# Substitutions in an antibody Fv against a YCII-related protein

The target was a YCII-related domain-containing protein from the Terrabacteria group, possibly one domain of it. The modelled site comprised a helical stretch and the loop following it.

Target sequence: MKYVLVFYGGGMPDTPAAQARVLKQWSRWYENLGKAVVDGGLPFSGRVNKIRDDGTSAKGPIGQRATGYAILDAQDLDKATRMARGCPILKSGGSIAVYETASMM

Starting Fv: VH: QVQLVQSGAEVKKPGASVKVSCKASGYTFTVYDINWMRQAPGQGLEWMGWIDPYDGKTKYADKFQGRVTFTLDTSISTAYMELSRLRSDDTAVYYCARFDAFLLTVDYWGQGTLVTVSS VL: DVVMTQSPLSLPVTLGQPASISCRSSQSPLKGFPLGSFHWYLQKPGQSPQLLIYKVSNRFSGVPDRFSGSGSGTDFTLKISRVEAEDVGVYYCMQTLKGILTFGQGTKLEIK

Structure prediction before any mutation:
Amino acid sequence: MKYVLVFYGGGMPDTPAAQARVLKQWSRWYENLGKAVVDGGLPFSGRVNKIRDDGTSAKGPIGQRATGYAILDAQDLDKATRMARGCPILKSGGSIAVYETASMM
Amino acid sequence: QVQLVQSGAEVKKPGASVKVSCKASGYTFTVYDINWMRQAPGQGLEWMGWIDPYDGKTKYADKFQGRVTFTLDTSISTAYMELSRLRSDDTAVYYCARFDAFLLTVDYWGQGTLVTVSS
Amino acid sequence: DVVMTQSPLSLPVTLGQPASISCRSSQSPLKGFPLGSFHWYLQKPGQSPQLLIYKVSNRFSGVPDRFSGSGSGTDFTLKISRVEAEDVGVYYCMQTLKGILTFGQGTKLEIK
């Protein structure tokens, strides 16, 4: 099944050296997950719009601002959650929502 | 100003080992992985693996697993590649290159080290 | 294993004319940052390889704007708008995917 990870918080440190260390930690996490990584995702730009139920839009997120995403393949939600616990964003004070997708059509 | 300077050419017999050095300057050595590639005469480039100078972790290409070892001397900003049980088809120019995590690729290369394996 | 296939393998070109090199990967490297990406290198005669294009379309420092990269999925292209004598050499595509670097077999560009 596919699981969508949504990342929150976890900004980059101030120096190029520390930033490179963080990027390496992310690379190592994905390498460890191997074939389970469907989409390594992207950081979000910070620009986001919301569309209301009447079709009008405004700047800003719905709820807490997400900072990025990834997509994993896992047997079940518990397994996907265990895979997500290895994510470097947790050491940077960020957090992760792990969404189970439903089979459609 | 980023430089990777490699050790000189080597001539070896089959069954011997070779150790190539790669001295880095002009940047913080521990920030960038060192990748090793080789190129047989008239042939393309072949990746051999990398070493992370921050913690010493390595990855070796499957073809070289068991024959190649990467090491470091961080006090002199130097990486080493040792290839054992040499065969004539190991004759190649060996390159080190630094990996930039922001570019997701190697950016600066050493000048190359010719290793000739002949009986 | 990933296989990178370049076309053509030999590219004779007239000075001042455009040139185009294609590369196809057996597995897309574009699986999200920082999982992988796609790059181009030039190896001039007697020299080490040098980075031309990183992350599909970005020119590395000092690379002339006559070089451009494009592509998506498994198909990538390097273009030279006007070939100059200094462009002679072997062009390699390369991808990084999950910590593994894979090179294409090379395209030898020569002036005719």

Residues are numbered sequentially along each chain. Every effect on binding was assessed from computed structures of the complex and their interface scores, with nothing measured.

## Heavy-chain Val31Phe

Val31Phe in CDR-H1 made predicted binding weaker, so the starting Fv remained the working design. A small branched side chain became a large ring, but neither version docked reliably enough for contacts to explain the result.

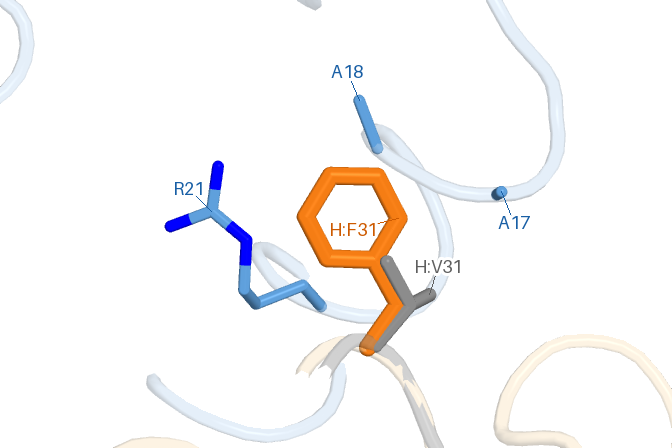
Heavy-chain Val31Phe near target Ala17, Ala18 and Arg21, with the old binder overlaid on the new pose (old side chain gray, new orange, target blue). In every panel, a dashed line is a polar contact in that particular model; only those that persist from model to model count as bonds in the text.

## Heavy-chain Asp52Ser

The candidate with Asp52Ser in CDR-H2 was inferior by the score and was dropped. It removed a negative charge, though with both complexes uncertain, no particular interaction could be blamed.

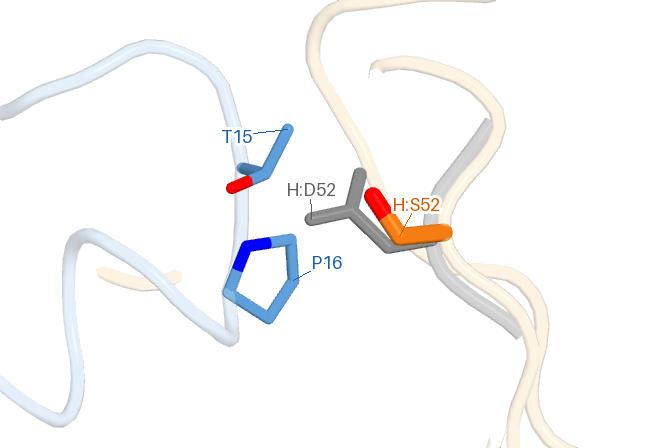
Heavy-chain Asp52Ser near target Thr15 and Pro16, with the old binder overlaid on the new pose.

## Heavy-chain Tyr32Asp

Tyr32Asp in CDR-H1 was predicted to boost binding and entered the working design. The Fv now had a credible placement, yet the aspartate made no consistent target contact. Removing the ring or adding negative charge near a basic helix may have helped, but the contacts did not settle it.

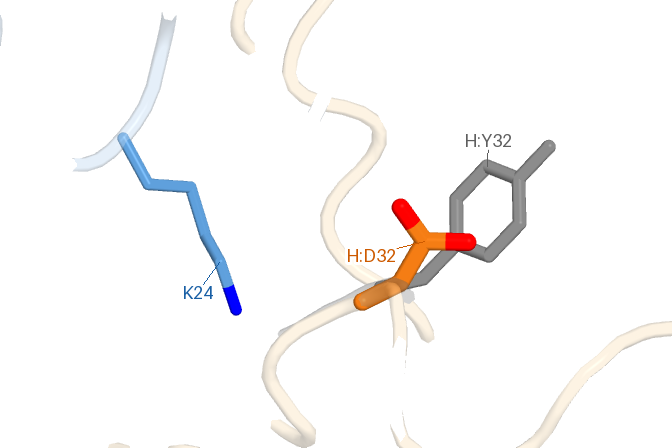
Heavy-chain Tyr32Asp with target Lys24.

## Heavy-chain Val31Gln

Predicted binding was weaker with Val31Gln in CDR-H1, and valine stayed. It had rested against target Ala17 while its backbone hydrogen-bonded to target Lys24; glutamine left the placement uncertain. Since phenylalanine also lost, this position may prefer a compact side chain.

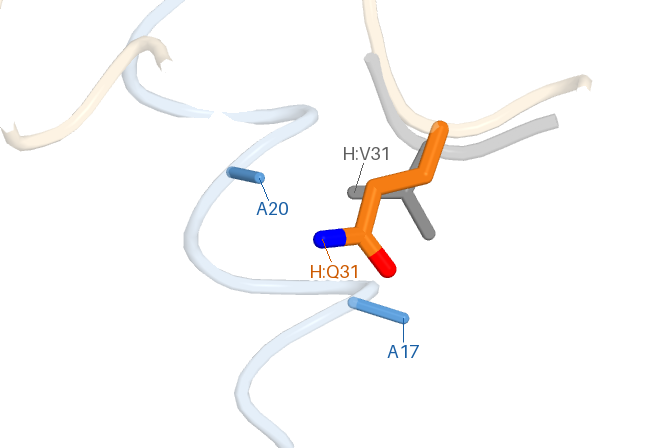
Heavy-chain Val31Gln with target Ala17 and Ala20.

## Heavy-chain Phe102Val

Phe102Val in CDR-H3 was predicted to diminish binding sharply and was discarded. The ring had covered target Gln19, Ala20 and Leu23, whereas the candidate gave no dependable complex. Valine, although hydrophobic, was probably too short to span that patch.

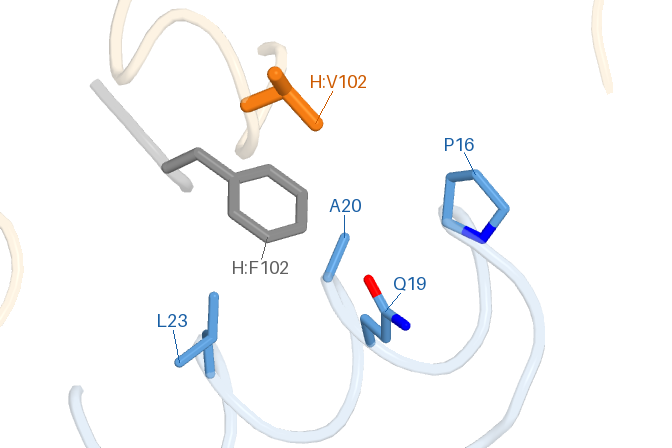
Heavy-chain Phe102Val with target Pro16, Gln19, Ala20 and Leu23.

## Heavy-chain Asp52Gln

Asp52Gln in CDR-H2 was far inferior by the score, leaving the working design unchanged. Aspartate had formed salt bridges with target Lys24 and Arg28, and with glutamine the Fv found no convincing position. Both neutral replacements lost, suggesting that the charge mattered.

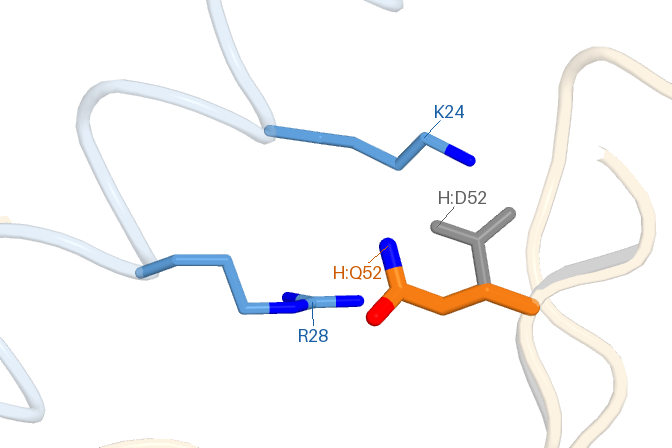
Heavy-chain Asp52Gln overlaid on the earlier design's pose, with target Lys24 and Arg28.

## Heavy-chain Ala101Lys

With Ala101Lys in CDR-H3, predicted binding was much weaker, so alanine was kept. Its methyl group had sat against target Ala20 and Leu23, while the lysine candidate could not be placed reliably. A positive charge plausibly suited neither that nonpolar patch nor the basic residues nearby.

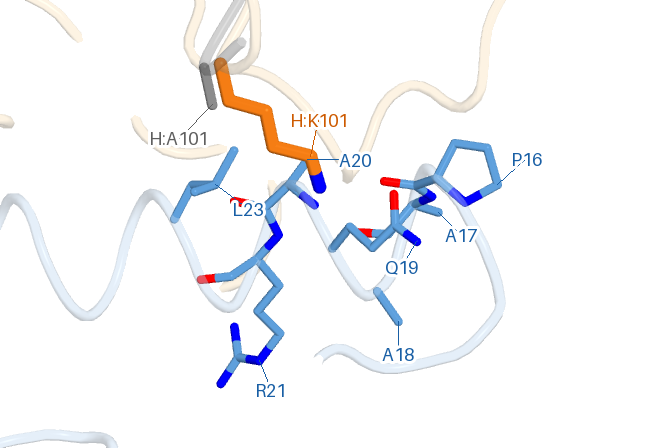
Heavy-chain Ala101Lys overlaid on the earlier design's pose, with target Pro16 through Arg21 and Leu23.

## Light-chain Gly99Lys

Gly99Lys in CDR-L3 made predicted binding far weaker and was rejected. Glycine had only grazed target Glu31. Despite that potential partner for lysine, no trustworthy complex emerged, perhaps because the loop needed glycine's small size or backbone freedom.

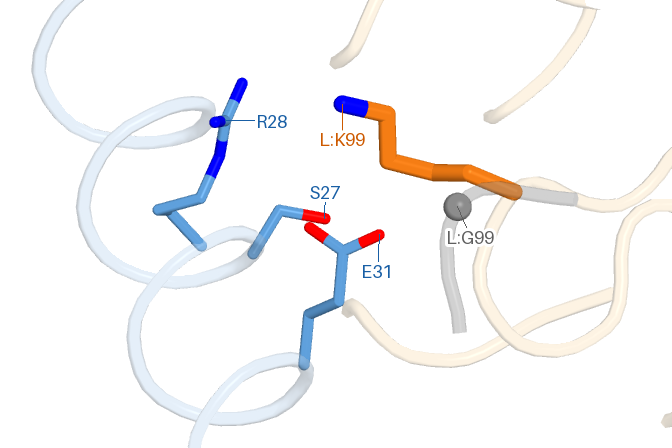
Light-chain Gly99Lys with target Ser27, Arg28 and Glu31.

## Heavy-chain Tyr54Trp

Tyr54Trp in CDR-H2 left predicted binding essentially unchanged, and tyrosine was retained. Either ring lay against target Arg21, a common arrangement for aromatics and arginine. The larger ring gained no new partner, and heavy-chain Ala101 lost its contacts with target Ala20 and Leu23.

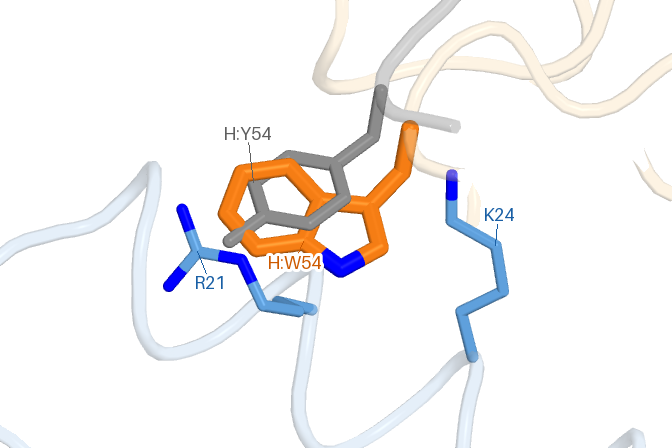
Heavy-chain Tyr54Trp with target Arg21 and Lys24.

## Light-chain Lys98Leu

Lys98Leu in CDR-L3 was superior by the score and was carried forward. Lysine had merely brushed target Glu31, Gly34 and Lys35, whereas leucine settled against target Tyr30, Glu31 and Gly34. Heavy-chain Lys57 also gained contact with target Arg28. Nonpolar packing apparently served this end of the helix better than a loosely engaged charge.

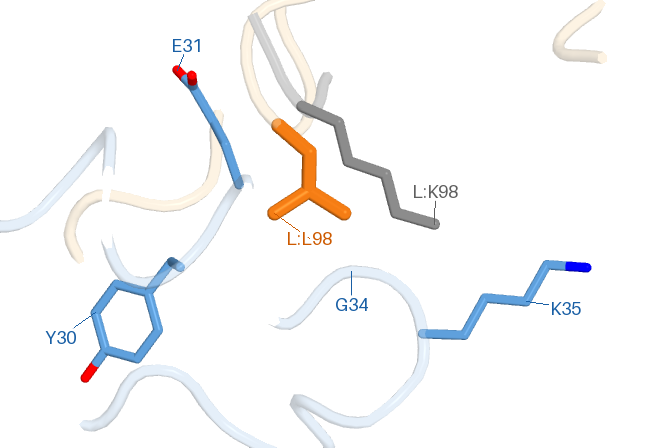
Light-chain Lys98Leu with target Tyr30, Glu31, Gly34 and Lys35.

## Heavy-chain Asp33Trp

Asp33Trp in CDR-H1 was predicted to diminish binding greatly and was not kept. Like heavy-chain Asp52, this aspartate had paired with target Lys24 and Arg28. With tryptophan the docking became unreliable, which could reflect the lost salt bridges, the added bulk or both.

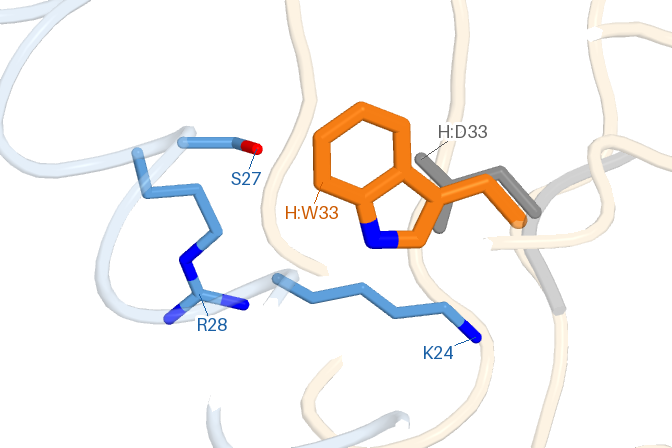
Heavy-chain Asp33Trp with target Lys24, Ser27 and Arg28.

## Light-chain Gly99Asn

Predicted binding was weaker after Gly99Asn in CDR-L3, so glycine remained. Where glycine had skimmed target Glu31, asparagine hydrogen-bonded to target Ser27 and Glu31, and heavy-chain Lys59 gained a salt bridge to that glutamate. However, light-chain Leu98 lost its packing against target Glu31 and Gly34. Polar contacts must repay the cost of shedding water, and these may have been too little compensation for disturbing the loop.

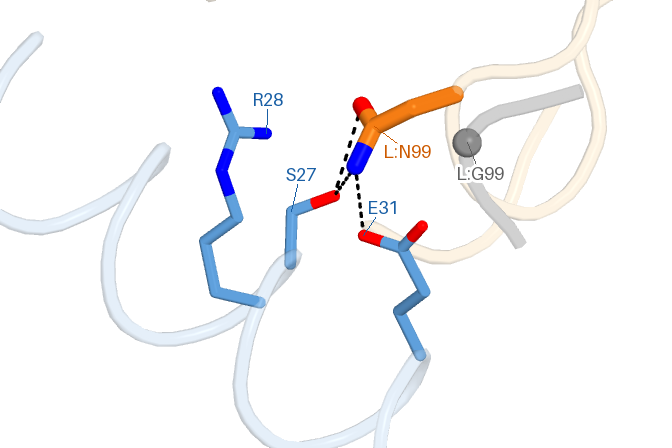
Light-chain Gly99Asn with target Ser27, Arg28 and Glu31.

## Heavy-chain Phe102Asn

Phe102Asn in CDR-H3 was inferior by the score and was set aside. In this working design, phenylalanine spanned target Pro16, Gln19, Ala20 and Leu23; asparagine kept only a glancing contact with that leucine. Heavy-chain Lys57 also left target Arg28, losing both packing and a close approach of like charges. Together with the valine result, this suggested a need for broad nonpolar surface.

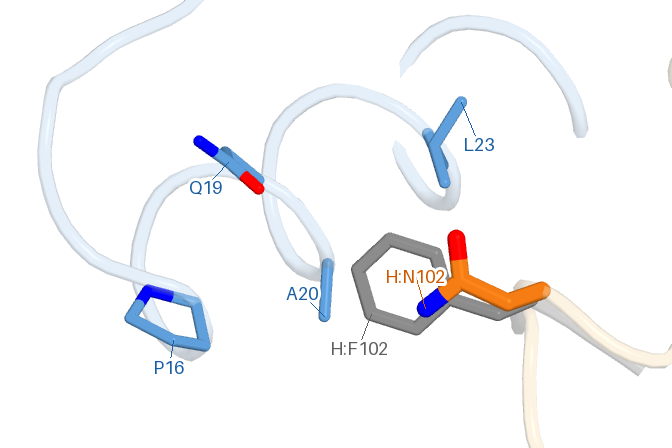
Heavy-chain Phe102Asn with target Pro16, Gln19, Ala20 and Leu23.

## Heavy-chain Ala101Ile

Ala101Ile in CDR-H3 made predicted binding stronger and joined the working design. Isoleucine preserved alanine's contacts with target Ala20 and Leu23 and also reached target Lys24. There was evidently room for more hydrocarbon, so the earlier lysine substitution more likely suffered from its charge or length.

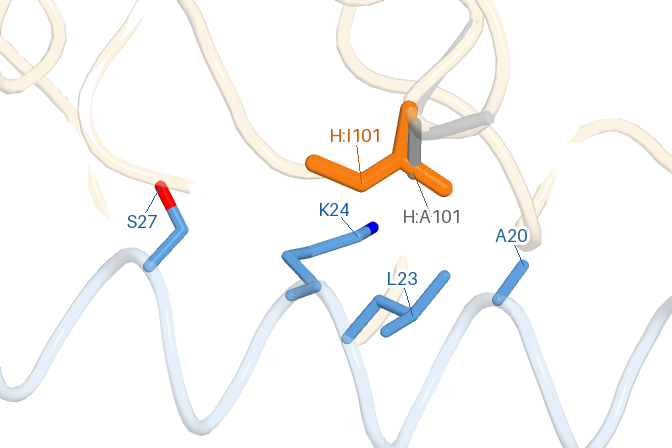
Heavy-chain Ala101Ile with target Ala20, Leu23, Lys24 and Ser27.

## Light-chain Leu35Phe

Leu35Phe in CDR-L1 was predicted to boost binding and was adopted. Leucine had touched target Tyr30, Val37 and Gly40, while phenylalanine lay along the helix against target Leu23, Trp26, Ser27 and Tyr30. Target Gly40 gained a backbone-to-backbone hydrogen bond with light-chain Gly32 and packing from light-chain Pro34, although light-chain Phe33 lost contact with target Leu23. The benefit probably combined aromatic packing with a better-seated loop.

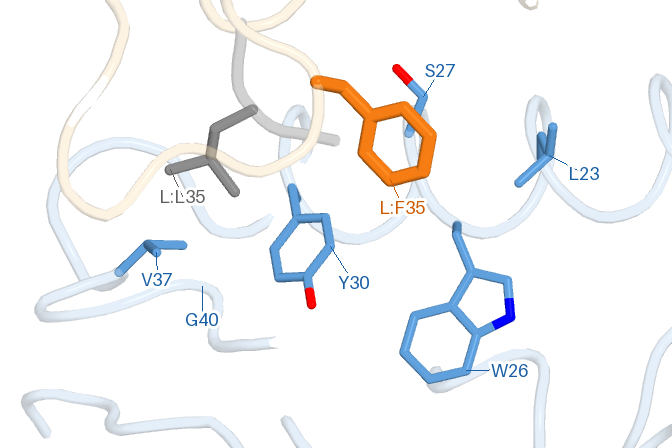
Light-chain Leu35Phe with target Leu23, Trp26, Ser27, Tyr30, Val37 and Gly40.

## The resulting design

The best design carried heavy-chain Tyr32Asp and Ala101Ile with light-chain Leu35Phe and Lys98Leu. Its predicted binding was far stronger than that of the starting Fv, and its interface was modelled with confidence.

Final Fv: VH: QVQLVQSGAEVKKPGASVKVSCKASGYTFTVDDINWMRQAPGQGLEWMGWIDPYDGKTKYADKFQGRVTFTLDTSISTAYMELSRLRSDDTAVYYCARFDIFLLTVDYWGQGTLVTVSS VL: DVVMTQSPLSLPVTLGQPASISCRSSQSPLKGFPFGSFHWYLQKPGQSPQLLIYKVSNRFSGVPDRFSGSGSGTDFTLKISRVEAEDVGVYYCMQTLLGILTFGQGTKLEIK

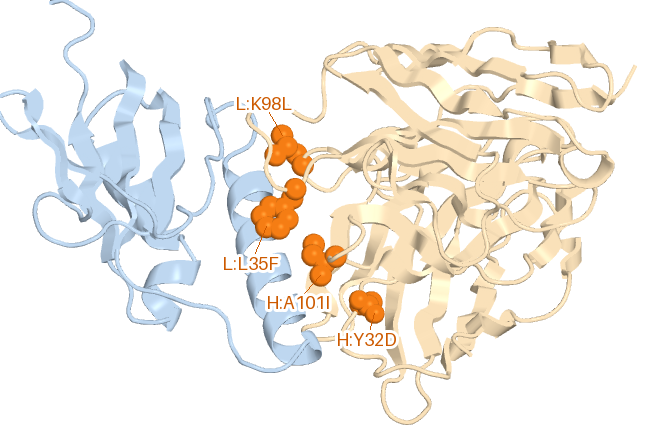
The final complex, with the target pale blue, the binder pale orange and side chains differing from the start as orange spheres.

## What this target wants from a binder

The predictions favored an acidic pair, heavy-chain Asp33 and Asp52, facing target Lys24 and Arg28. They also favored substantial hydrophobic side chains along the helix: heavy-chain Ile101 and Phe102 over target Ala20 and Leu23, light-chain Phe35 against target Trp26 and Tyr30, and light-chain Leu98 beside target Tyr30 and Gly34.

Around these, the preferred heavy-chain residues were compact valine at 31, aspartate over tyrosine at 32, and either tyrosine or tryptophan at 54. The models argued against neutralizing the acidic pair, shrinking heavy-chain Phe102, placing lysine at heavy-chain 101, or replacing light-chain Gly99 with a larger polar residue, even one that added hydrogen bonds.